# Antibody variants against a bacterial cupin

The target was a bacterial cupin, a member of a family known for its small β-barrel fold. The sequence used may be one domain of a larger protein.

Target sequence: MIHRAKDLKCEIREKMRGGNGKVKIEHFWEAGKDLKAKTRLCAKLTLEPGDSIGFHTHDNEEEVYIITRGEAEAEDNGKTEKLFPGDTILTGGGAGHSIKSVGKEPLEVIAVIHCYQ

The binder was an antibody Fv, with residues numbered sequentially along VH and VL rather than by an antibody convention.

Starting design: VH: EVQLVQSGAEVKKPGSSVKVSCKASGYDFNYEQYSWVRQAPGQGLEWMGEIRPEYGTTYYAQKFQGRVTITADESTSTAYMELSSLRSEDTAVYYCARGENGDSYLAYWGQGTLVTVSS VL: NFMLTQPHSVSESPGKTVTISCTRSSGDIGRTPVQWYQQRPGSAPTTVIYRGNKRPSGVPDRFSGSIDSSSNSASLTISGLKTEDEADYYCQSVDPILGIRVFGGGTKLTVL

Here is the predicted structure of the unmutated complex.
């Protein structure tokens, strides 16, 4: 199946996980509708400068963040690091993370969540 | 403010089922996680499972796998826990508890529901 | 799978300081957040510490938490003990393989 970028389902989350501002979520494929595997998120996230996703945990699942544009400051299990395009984060098994757009350009992140069950 | 109001106490016979409700007030029901934790008389806290209504995903402690079903109704902002094949050792107070912003801790707790299983 | 081991009971006098330990049997306690809950008799639990050392709004600053990686343990410290602190205290963490929550066995704090 091929899905064109202009046809992606888009939603806006305000104060996502207690974060600042807005997160635009463009679903590459919808979980439970398109995806048959135990993937509950496969999307591009866009955060304007200063916007963030607050700290949260991933229980019985794991999430991959892939930075594709902009700059991020991310917390992963108590460690805070600055991230650039090409950098990745894997968080799961009860561990938690947060991410903030800290550059001049919008932060773009590919996010995939795989459920263990 | 956030409040979790549970259904009333129940008395059940062995082999039957019980379904406890937990009505959440406030916004963001779908974006939070709801855990069920029980406490037998004189005993500690025991986590049973949880639901994330946004994606309809559920997680169960292995001890309860096959006997517990956790569900949510978005339209009424209510989480449910159903425990089947009840035994006398299932006599406990059953708590629902909610996270906050998907953080790791159970920020809000219901008042508890006493379930008594007796012959 | 892992266990969280707490002392069954601790006691101390008003105005003094008590520390309650929570030792993880396997896996690094520092890899997942650790919570502490207070339960007074006849009441639902409440959170006093989350993410190892953070306090929810309304929790007095005499409650503090710490992680010791060398002993693979978490600690809840209560300074300036008051009679109202008499309660059961539970630590909690996550099984990283199963993604389930695990409670410690609980500690009864008596303020004499």
């Amino acid at each position: 199946m091929i899905h064109r970028a202009k046809d992606l389902k888009c939603e806006i989350r305000e104060k996502m996980r207690g974060g600042n501002g807005k997160v635009k979520i463009e679903h590459f494929w919808e979980a439970g509708k398109d995806l048959k595997a135990k993937t509950r998120l496969c999307a591009k996230l866009t955060l304007e400068p200063g916007d963030s996703i607050g700290f949260h945990t991933h229980d019985n699942e794991e999430e991959v963040y892939i930075i594709t544009r902009g700059e991020a400051e991310a917390e992963d299990n108590g460690k805070t690091e600055k991230l650039f395009p090409g950098d990745t984060i894997l968080t799961g098994g009860g561990a938690g993370h947060s991410i903030k757009s800290v550059g001049k350009e919008p932060l773009e992140v590919i996010a995939v969540i795989h459920c263990y069950q | 403010e956030v409040q979790l109001v549970q259904s009333g106490a129940e008395v059940k016979k062995p082999g039957s089922s019980v379904k406890v409700s937990c009505k959440a007030s406030g916004y963001d029901f779908n974006y939070e996680q709801y855990s069920w934790v029980r406490q037998a008389p004189g005993q500690g806290l025991e986590w049973m499972g949880e639901i994330r209504p946004e994606y309809g995903t559920t997680y169960y402690a292995q001890k309860f796998q096959g006997r517990v079903t956790i569900t949510a109704d978005e339209s009424t902002s209510t989480a449910y826990m159903e425990l089947s094949s009840l035994r006398s050792e299932d006599t406990a107070v059953y708590y629902c508890a909610r996270g906050e912003n998907g953080d790791s801790y159970l920020a809000y707790w219901g008042q508890g529901t006493l379930v008594t299983v007796s012959s | 799978n892992f266990m969280l081991t707490q002392p069954h009971s601790v006691s101390e006098s008003p105005g003094k300081t008590v520390t309650i330990s929570c030792t993880r049997s396997s896996g690094d306690i520092g890899r997942t957040p650790v919570q502490w809950y207070q339960q007074r008799p006849g009441s639902a639990p409440t959170t006093v510490i989350y993410r190892g050392n953070k306090r929810p709004s309304g929790v007095p600053d005499r409650f503090s938490g710490s992680i010791d990686s060398s002993s693979n343990s978490a600690s809840l410290t209560i300074s300036g003990l008051k009679t109202e602190d008499e309660a059961d205290y539970y630590c909690q963490s996550v099984d990283p393989i199963l993604g389930i929550r695990v409670f410690g066995g609980g500690t009864k704090l008596t303020v004499l």

The site spanned strands and loops of mixed chemistry. At the start, VH faced the target's basic Arg13, Arg17 and Arg40 and a polar stretch containing Thr57, Asp59 and Asn60. VL lay against target Asn77, Gly93 and Gly94, and both chains touched target Phe55.

All structures and outcomes here came from a structure prediction model, so real binding may differ. Each variant was built on the running best and compared with it.

## VL CDR3 and VH CDR1

The first variant changed VL valine 94 to arginine. The valine had rested against target Gly94. Computed binding went down, and the starting design remained the running best. The model could not place this variant reliably, so its contacts were unknown. A long, charged side chain may have been hard to accommodate so close to the target's backbone.

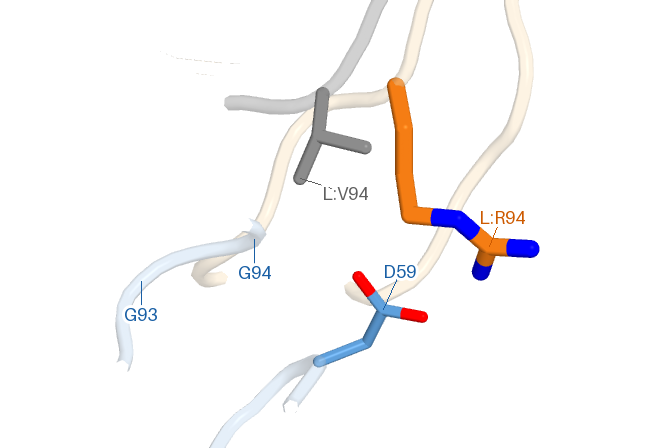
VL valine 94 to arginine, with the old side chain in gray, the new one in orange, and target Asp59, Gly93 and Gly94 in blue. These views use one predicted model apiece and draw its polar contacts as dashes; the description keeps to bonds found in a majority of the models.

The next variant combined VH glutamine 33 to arginine with VL valine 94 to threonine. The glutamine had only grazed target Asp59, while the valine lay on target Gly94. This variant was predicted to bind more tightly, and both substitutions were carried forward.

VH Arg33 formed a salt bridge with target Asp59 and hydrogen bonds to the side chain and backbone of target Thr57. VL Thr94 made only light contact with target Asp59 and Gly94, and VL Pro33 gained contact with target Thr57. Arginine can pair with a carboxylate while donating further hydrogen bonds, which plausibly suited this polar stretch, but the contributions of the two substitutions were not separated.

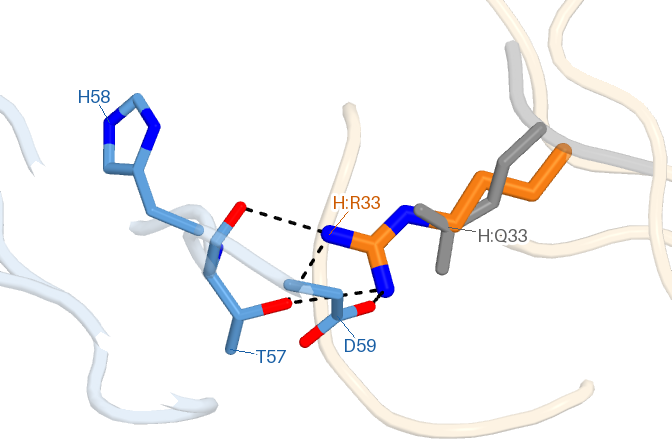
VH glutamine 33 to arginine, beside target Thr57, His58 and Asp59.

## VH CDR3 and VL CDR1

VH serine 104 to threonine altered a residue that just reached target Thr57. The result was expected to be a weaker binder, so the serine stayed. No dependable arrangement of the complex emerged. Threonine keeps the hydroxyl but adds a methyl group near the backbone, which may have crowded the loop where VH Gly102 bonded to target Thr57.

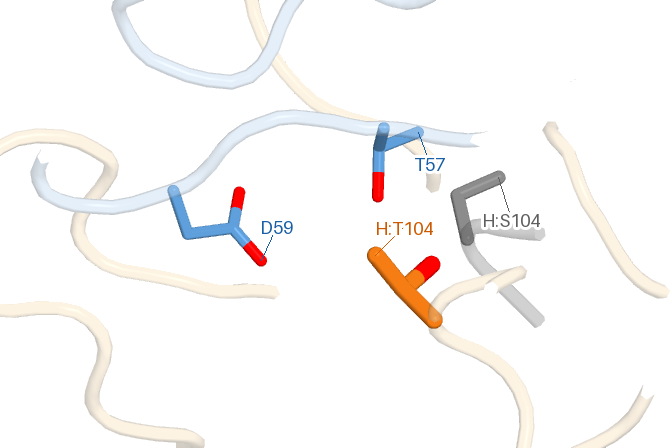
VH serine 104 to threonine, with target Thr57 and Asp59.

VL glycine 30 to phenylalanine put a ring on a residue whose backbone had formed a hydrogen bond with target Asn77. Computed binding was about the same, and the substitution was not kept. The hydrogen bond disappeared and the phenylalanine only brushed target Asn77, suggesting that this edge of the interface contributed little.

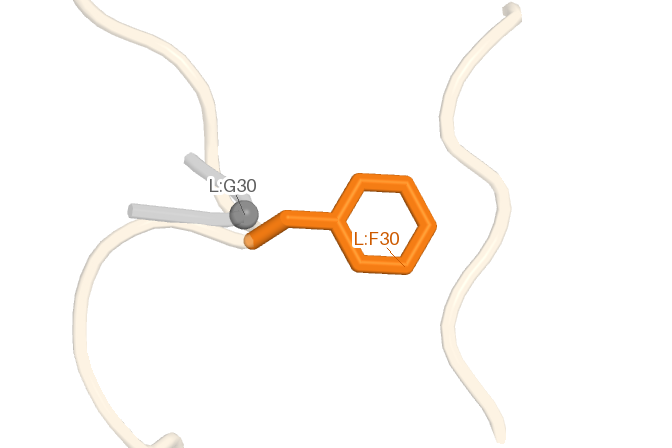
VL glycine 30 to phenylalanine, with no target residue close enough to be drawn.

Another variant changed VH serine 104 to proline, again at the faint contact with target Thr57. Computed binding fell sharply, leaving the running best unchanged. The model gave no trustworthy placement. Proline removes the backbone amide hydrogen and restricts the chain's shape. Together with the threonine result, this suggested that the serine mattered more for the conformation of VH CDR3 than for direct contact.

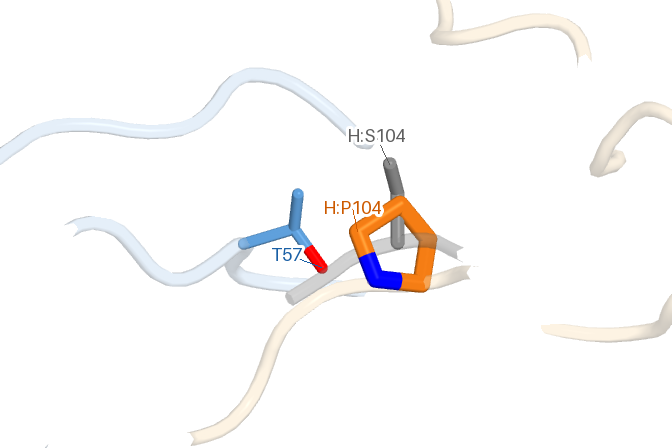
VH serine 104 to proline, near target Thr57.

## Around target Asp59 and Phe55

VL leucine 98 to asparagine came together with VL glycine 99 to tyrosine. Both original residues had lightly touched target Asn60, and the glycine also reached target Asp59. The variant was predicted to bind about as well as the running best, and neither substitution was retained.

VL Asn98 had no consistent target contact, while VL Tyr99 and VH Arg52 settled against target Asp59. VH Glu50 no longer sat near that like-charged aspartate, but VH Arg33 lost its hydrogen bond to the backbone of target Thr57. These gains and losses may have cancelled.

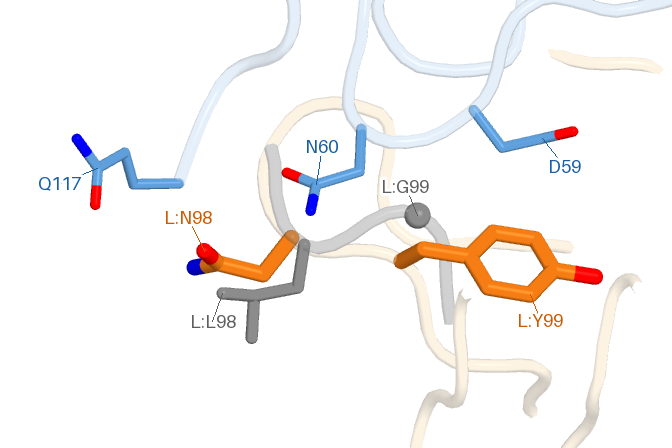
VL leucine 98 to asparagine and VL glycine 99 to tyrosine, with target Asp59, Asn60 and Gln117.

VH arginine 33 to glutamate reversed the charge of the residue that had held target Thr57 and Asp59. This variant was predicted to bind more weakly, and the arginine remained. The modelled complex was too uncertain to read contacts from. Glutamate would probably repel target Asp59 and could not donate the arginine's hydrogen bonds, consistent with a preference for positive charge here.

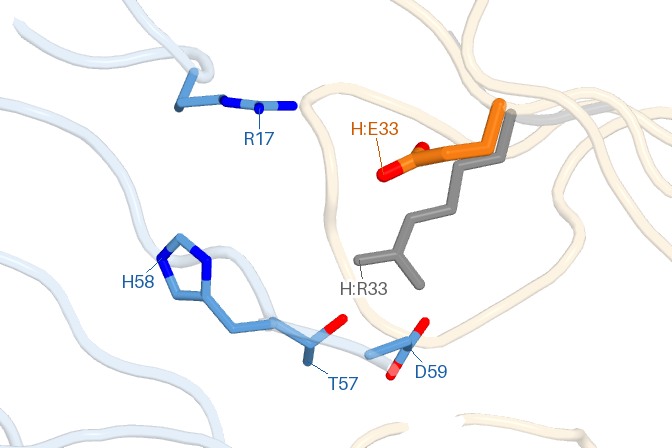
VH arginine 33 to glutamate, among target Arg17, Thr57, His58 and Asp59.

VL arginine 51 to tyrosine replaced a side chain that lay against target Phe55 and formed a salt bridge with target Glu75. The variant was expected to be a much weaker binder and was set aside. Its position on the target could not be established with confidence. Although tyrosine might pack against phenylalanine, it cannot pair charges with glutamate, and the arginine's ability to do both was probably important.

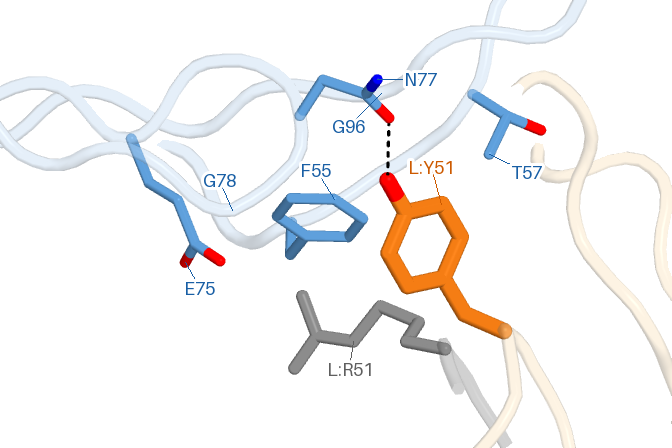
VL arginine 51 to tyrosine, with target residues including Phe55, Thr57, Glu75 and Asn77.

## VH CDR2

VH threonine 57 to arginine lengthened a residue that had made no lasting contact with the target. Computed binding rose greatly, and this variant became the running best.

VH Arg57 reached the target's C-terminal end, lying against Cys115 and forming a hydrogen bond with the backbone of Gln117. Elsewhere, VH Arg52 gained a hydrogen bond to the backbone of target Asp59, and the backbones of VL Pro96 and Ile97 bonded to target Asn60. The close approach of VH Glu50 to target Asp59 disappeared, as did the hydrogen bond from VH Tyr55 to target Arg40 and the contact of VH Asp103 with target Phe55. The long side chain seemed to add an anchor that adjusted how both chains sat.

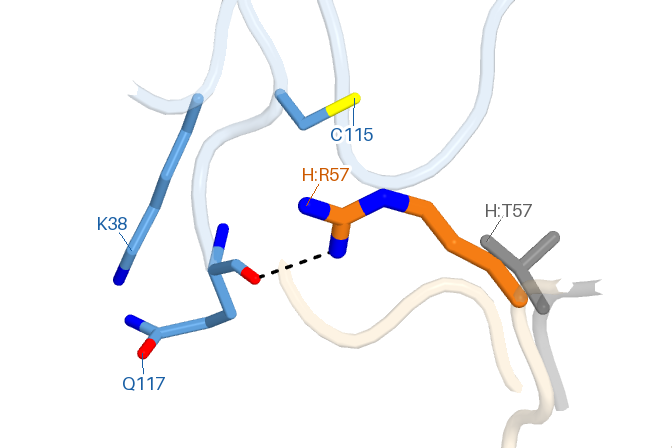
VH threonine 57 to arginine, with target Lys38, Cys115 and Gln117.

VH arginine 57 to tyrosine then changed the residue touching target Cys115 and Gln117. The variant was predicted to bind far more weakly, so the arginine was kept. Tyrosine packed against target Cys115 and Arg40 but lacked the bond to target Gln117. VH Glu54 lost its salt bridge with target Arg17, and VL Ile97 lost its bond to target Asn60. VH Arg52 gained a salt bridge with target Glu61 but also approached the positive target Arg40. Bulk alone apparently could not replace arginine's reach and polar tip.

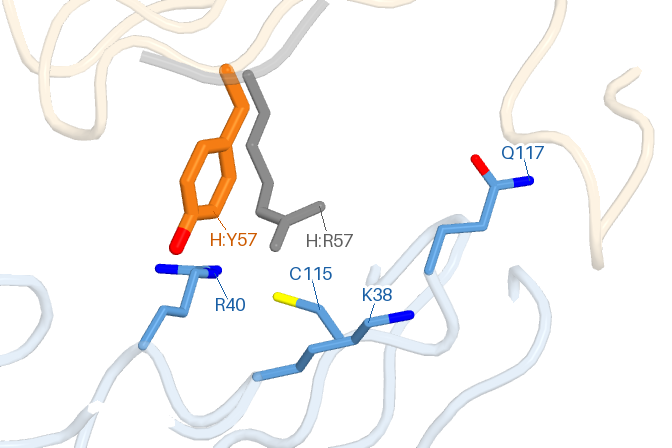
VH arginine 57 to tyrosine, beside target Lys38, Arg40, Cys115 and Gln117.

## Around target Arg13 and Asn60

One variant paired VH tyrosine 31 to valine with VL proline 96 to alanine. The tyrosine had rested on target Arg13, with its backbone bonded to target Arg17. The proline had touched target Gly93 and shared a backbone hydrogen bond with target Asn60. Computed binding dropped steeply, and the pair was discarded.

VH Val31 only skimmed target Arg17. VL Ala96 still touched target Gly93 but lost the bond to target Asn60, while VL Pro33 gained contact with target Thr57. Both sites had lost interactions, so this variant alone could not show which mattered.

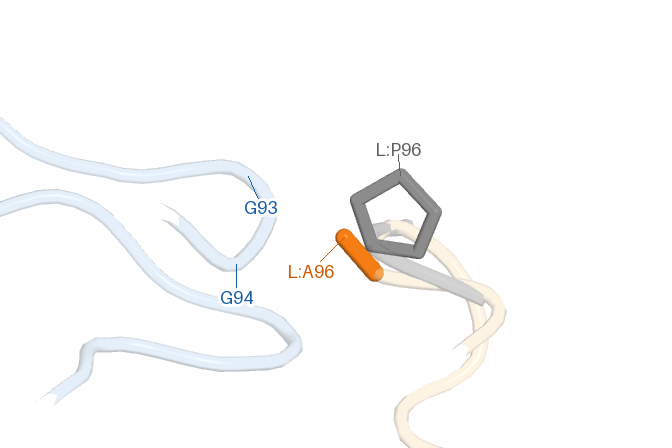
VL proline 96 to alanine, near target Gly93 and Gly94.

VL proline 96 to glycine followed as a single substitution, at the same contacts with target Asn60 and Gly93. This variant was expected to be a stronger binder and became the running best. Glycine gave up the contact with target Gly93 but preserved the backbone bond to target Asn60. VH Asp103 returned to target Phe55, and VL Pro33 met target Thr57. Glycine's flexibility may have allowed a bonding geometry that proline also supported but alanine favored less, while letting neighboring loops settle.

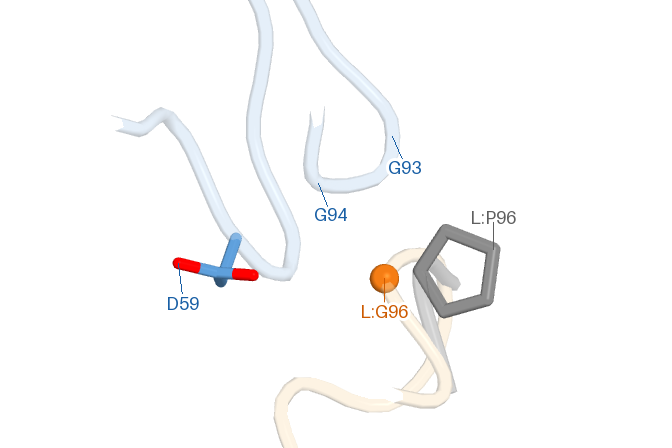
VL proline 96 to glycine, with target Asp59, Gly93 and Gly94.

VH tyrosine 31 to valine was then made alone, replacing the residue that contacted target Arg13 and Arg17. Computed binding hardly moved, and the tyrosine stayed. Valine kept only a glancing contact with target Arg17, so the tyrosine's interactions appeared dispensable. The earlier drop was therefore more likely due to VL Ala96 or to the combination, although the backgrounds differed.

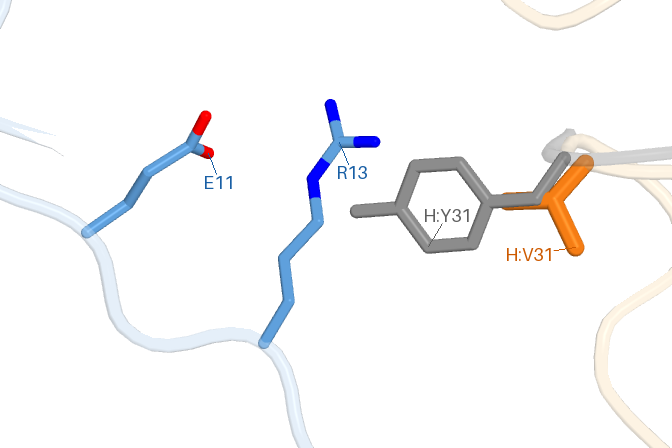
VH tyrosine 31 to valine, near target Glu11 and Arg13.

VH tyrosine 59 to leucine changed a residue lying against target Asn60. Predicted binding was essentially level, and the running best stood. Leucine preserved that contact, suggesting that a ring was unnecessary. VH Arg57 gained a salt bridge with target Glu61 and a hydrogen bond to the backbone of target Asn60, perhaps offset by its new proximity to target Arg40.

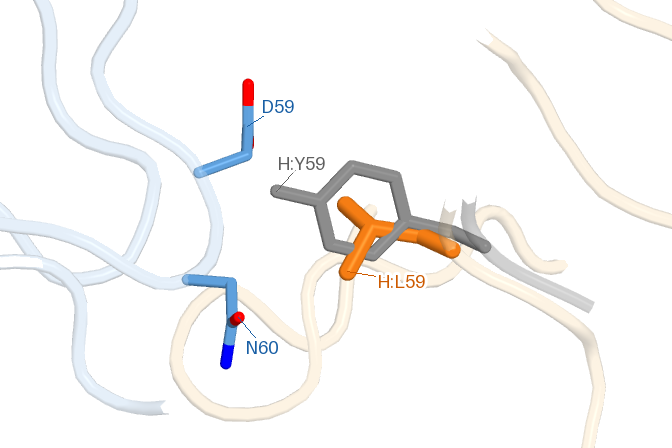
VH tyrosine 59 to leucine, beside target Asp59 and Asn60.

## The interface as a whole

The best design overall carried VH glutamine 33 to arginine, VH threonine 57 to arginine, VL valine 94 to threonine and VL proline 96 to glycine. It was predicted to bind far more tightly than the starting design, and its interface was modelled with confidence.

Final design: VH: EVQLVQSGAEVKKPGSSVKVSCKASGYDFNYERYSWVRQAPGQGLEWMGEIRPEYGRTYYAQKFQGRVTITADESTSTAYMELSSLRSEDTAVYYCARGENGDSYLAYWGQGTLVTVSS VL: NFMLTQPHSVSESPGKTVTISCTRSSGDIGRTPVQWYQQRPGSAPTTVIYRGNKRPSGVPDRFSGSIDSSSNSASLTISGLKTEDEADYYCQSTDGILGIRVFGGGTKLTVL

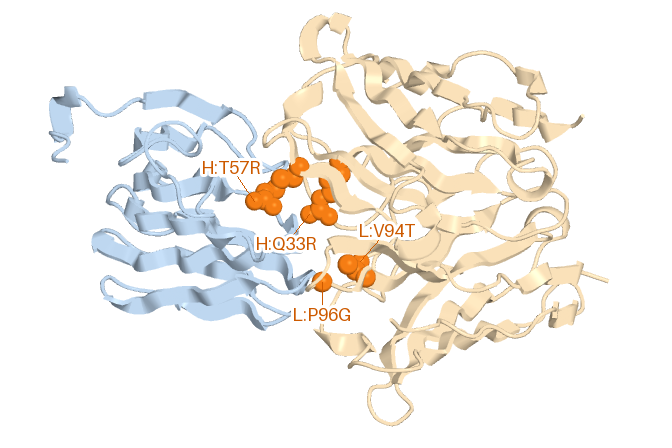
The whole final complex, with the target in pale blue, the binder in pale orange and side chains that differ from the start as orange spheres.

The predictions favored arginines with specific partners: VH Arg33 at target Thr57 and Asp59, VH Arg57 at target Cys115 and Gln117, and VL Arg51 at target Phe55 and Glu75. Backbone hydrogen bonds accompanied them, from VH Gly102 to target Thr57 and from VL Gly96 and Ile97 to target Asn60. The acidic VH Glu54 paired with target Arg13 and Arg17, although it was never varied.

Within the CDR3 loops, the predictions favored small residues: serine at VH 104, glycine at VL 96, and valine or threonine at VL 94. VH 31, VH 59, VL 30 and the VL 98–99 pair tolerated the substitutions tried without clear benefit. By the same predictions, the changes to avoid were negative charge at VH 33, tyrosine in place of arginine at VH 57 or VL 51, arginine at VL 94, threonine or proline at VH 104, and possibly alanine at VL 96.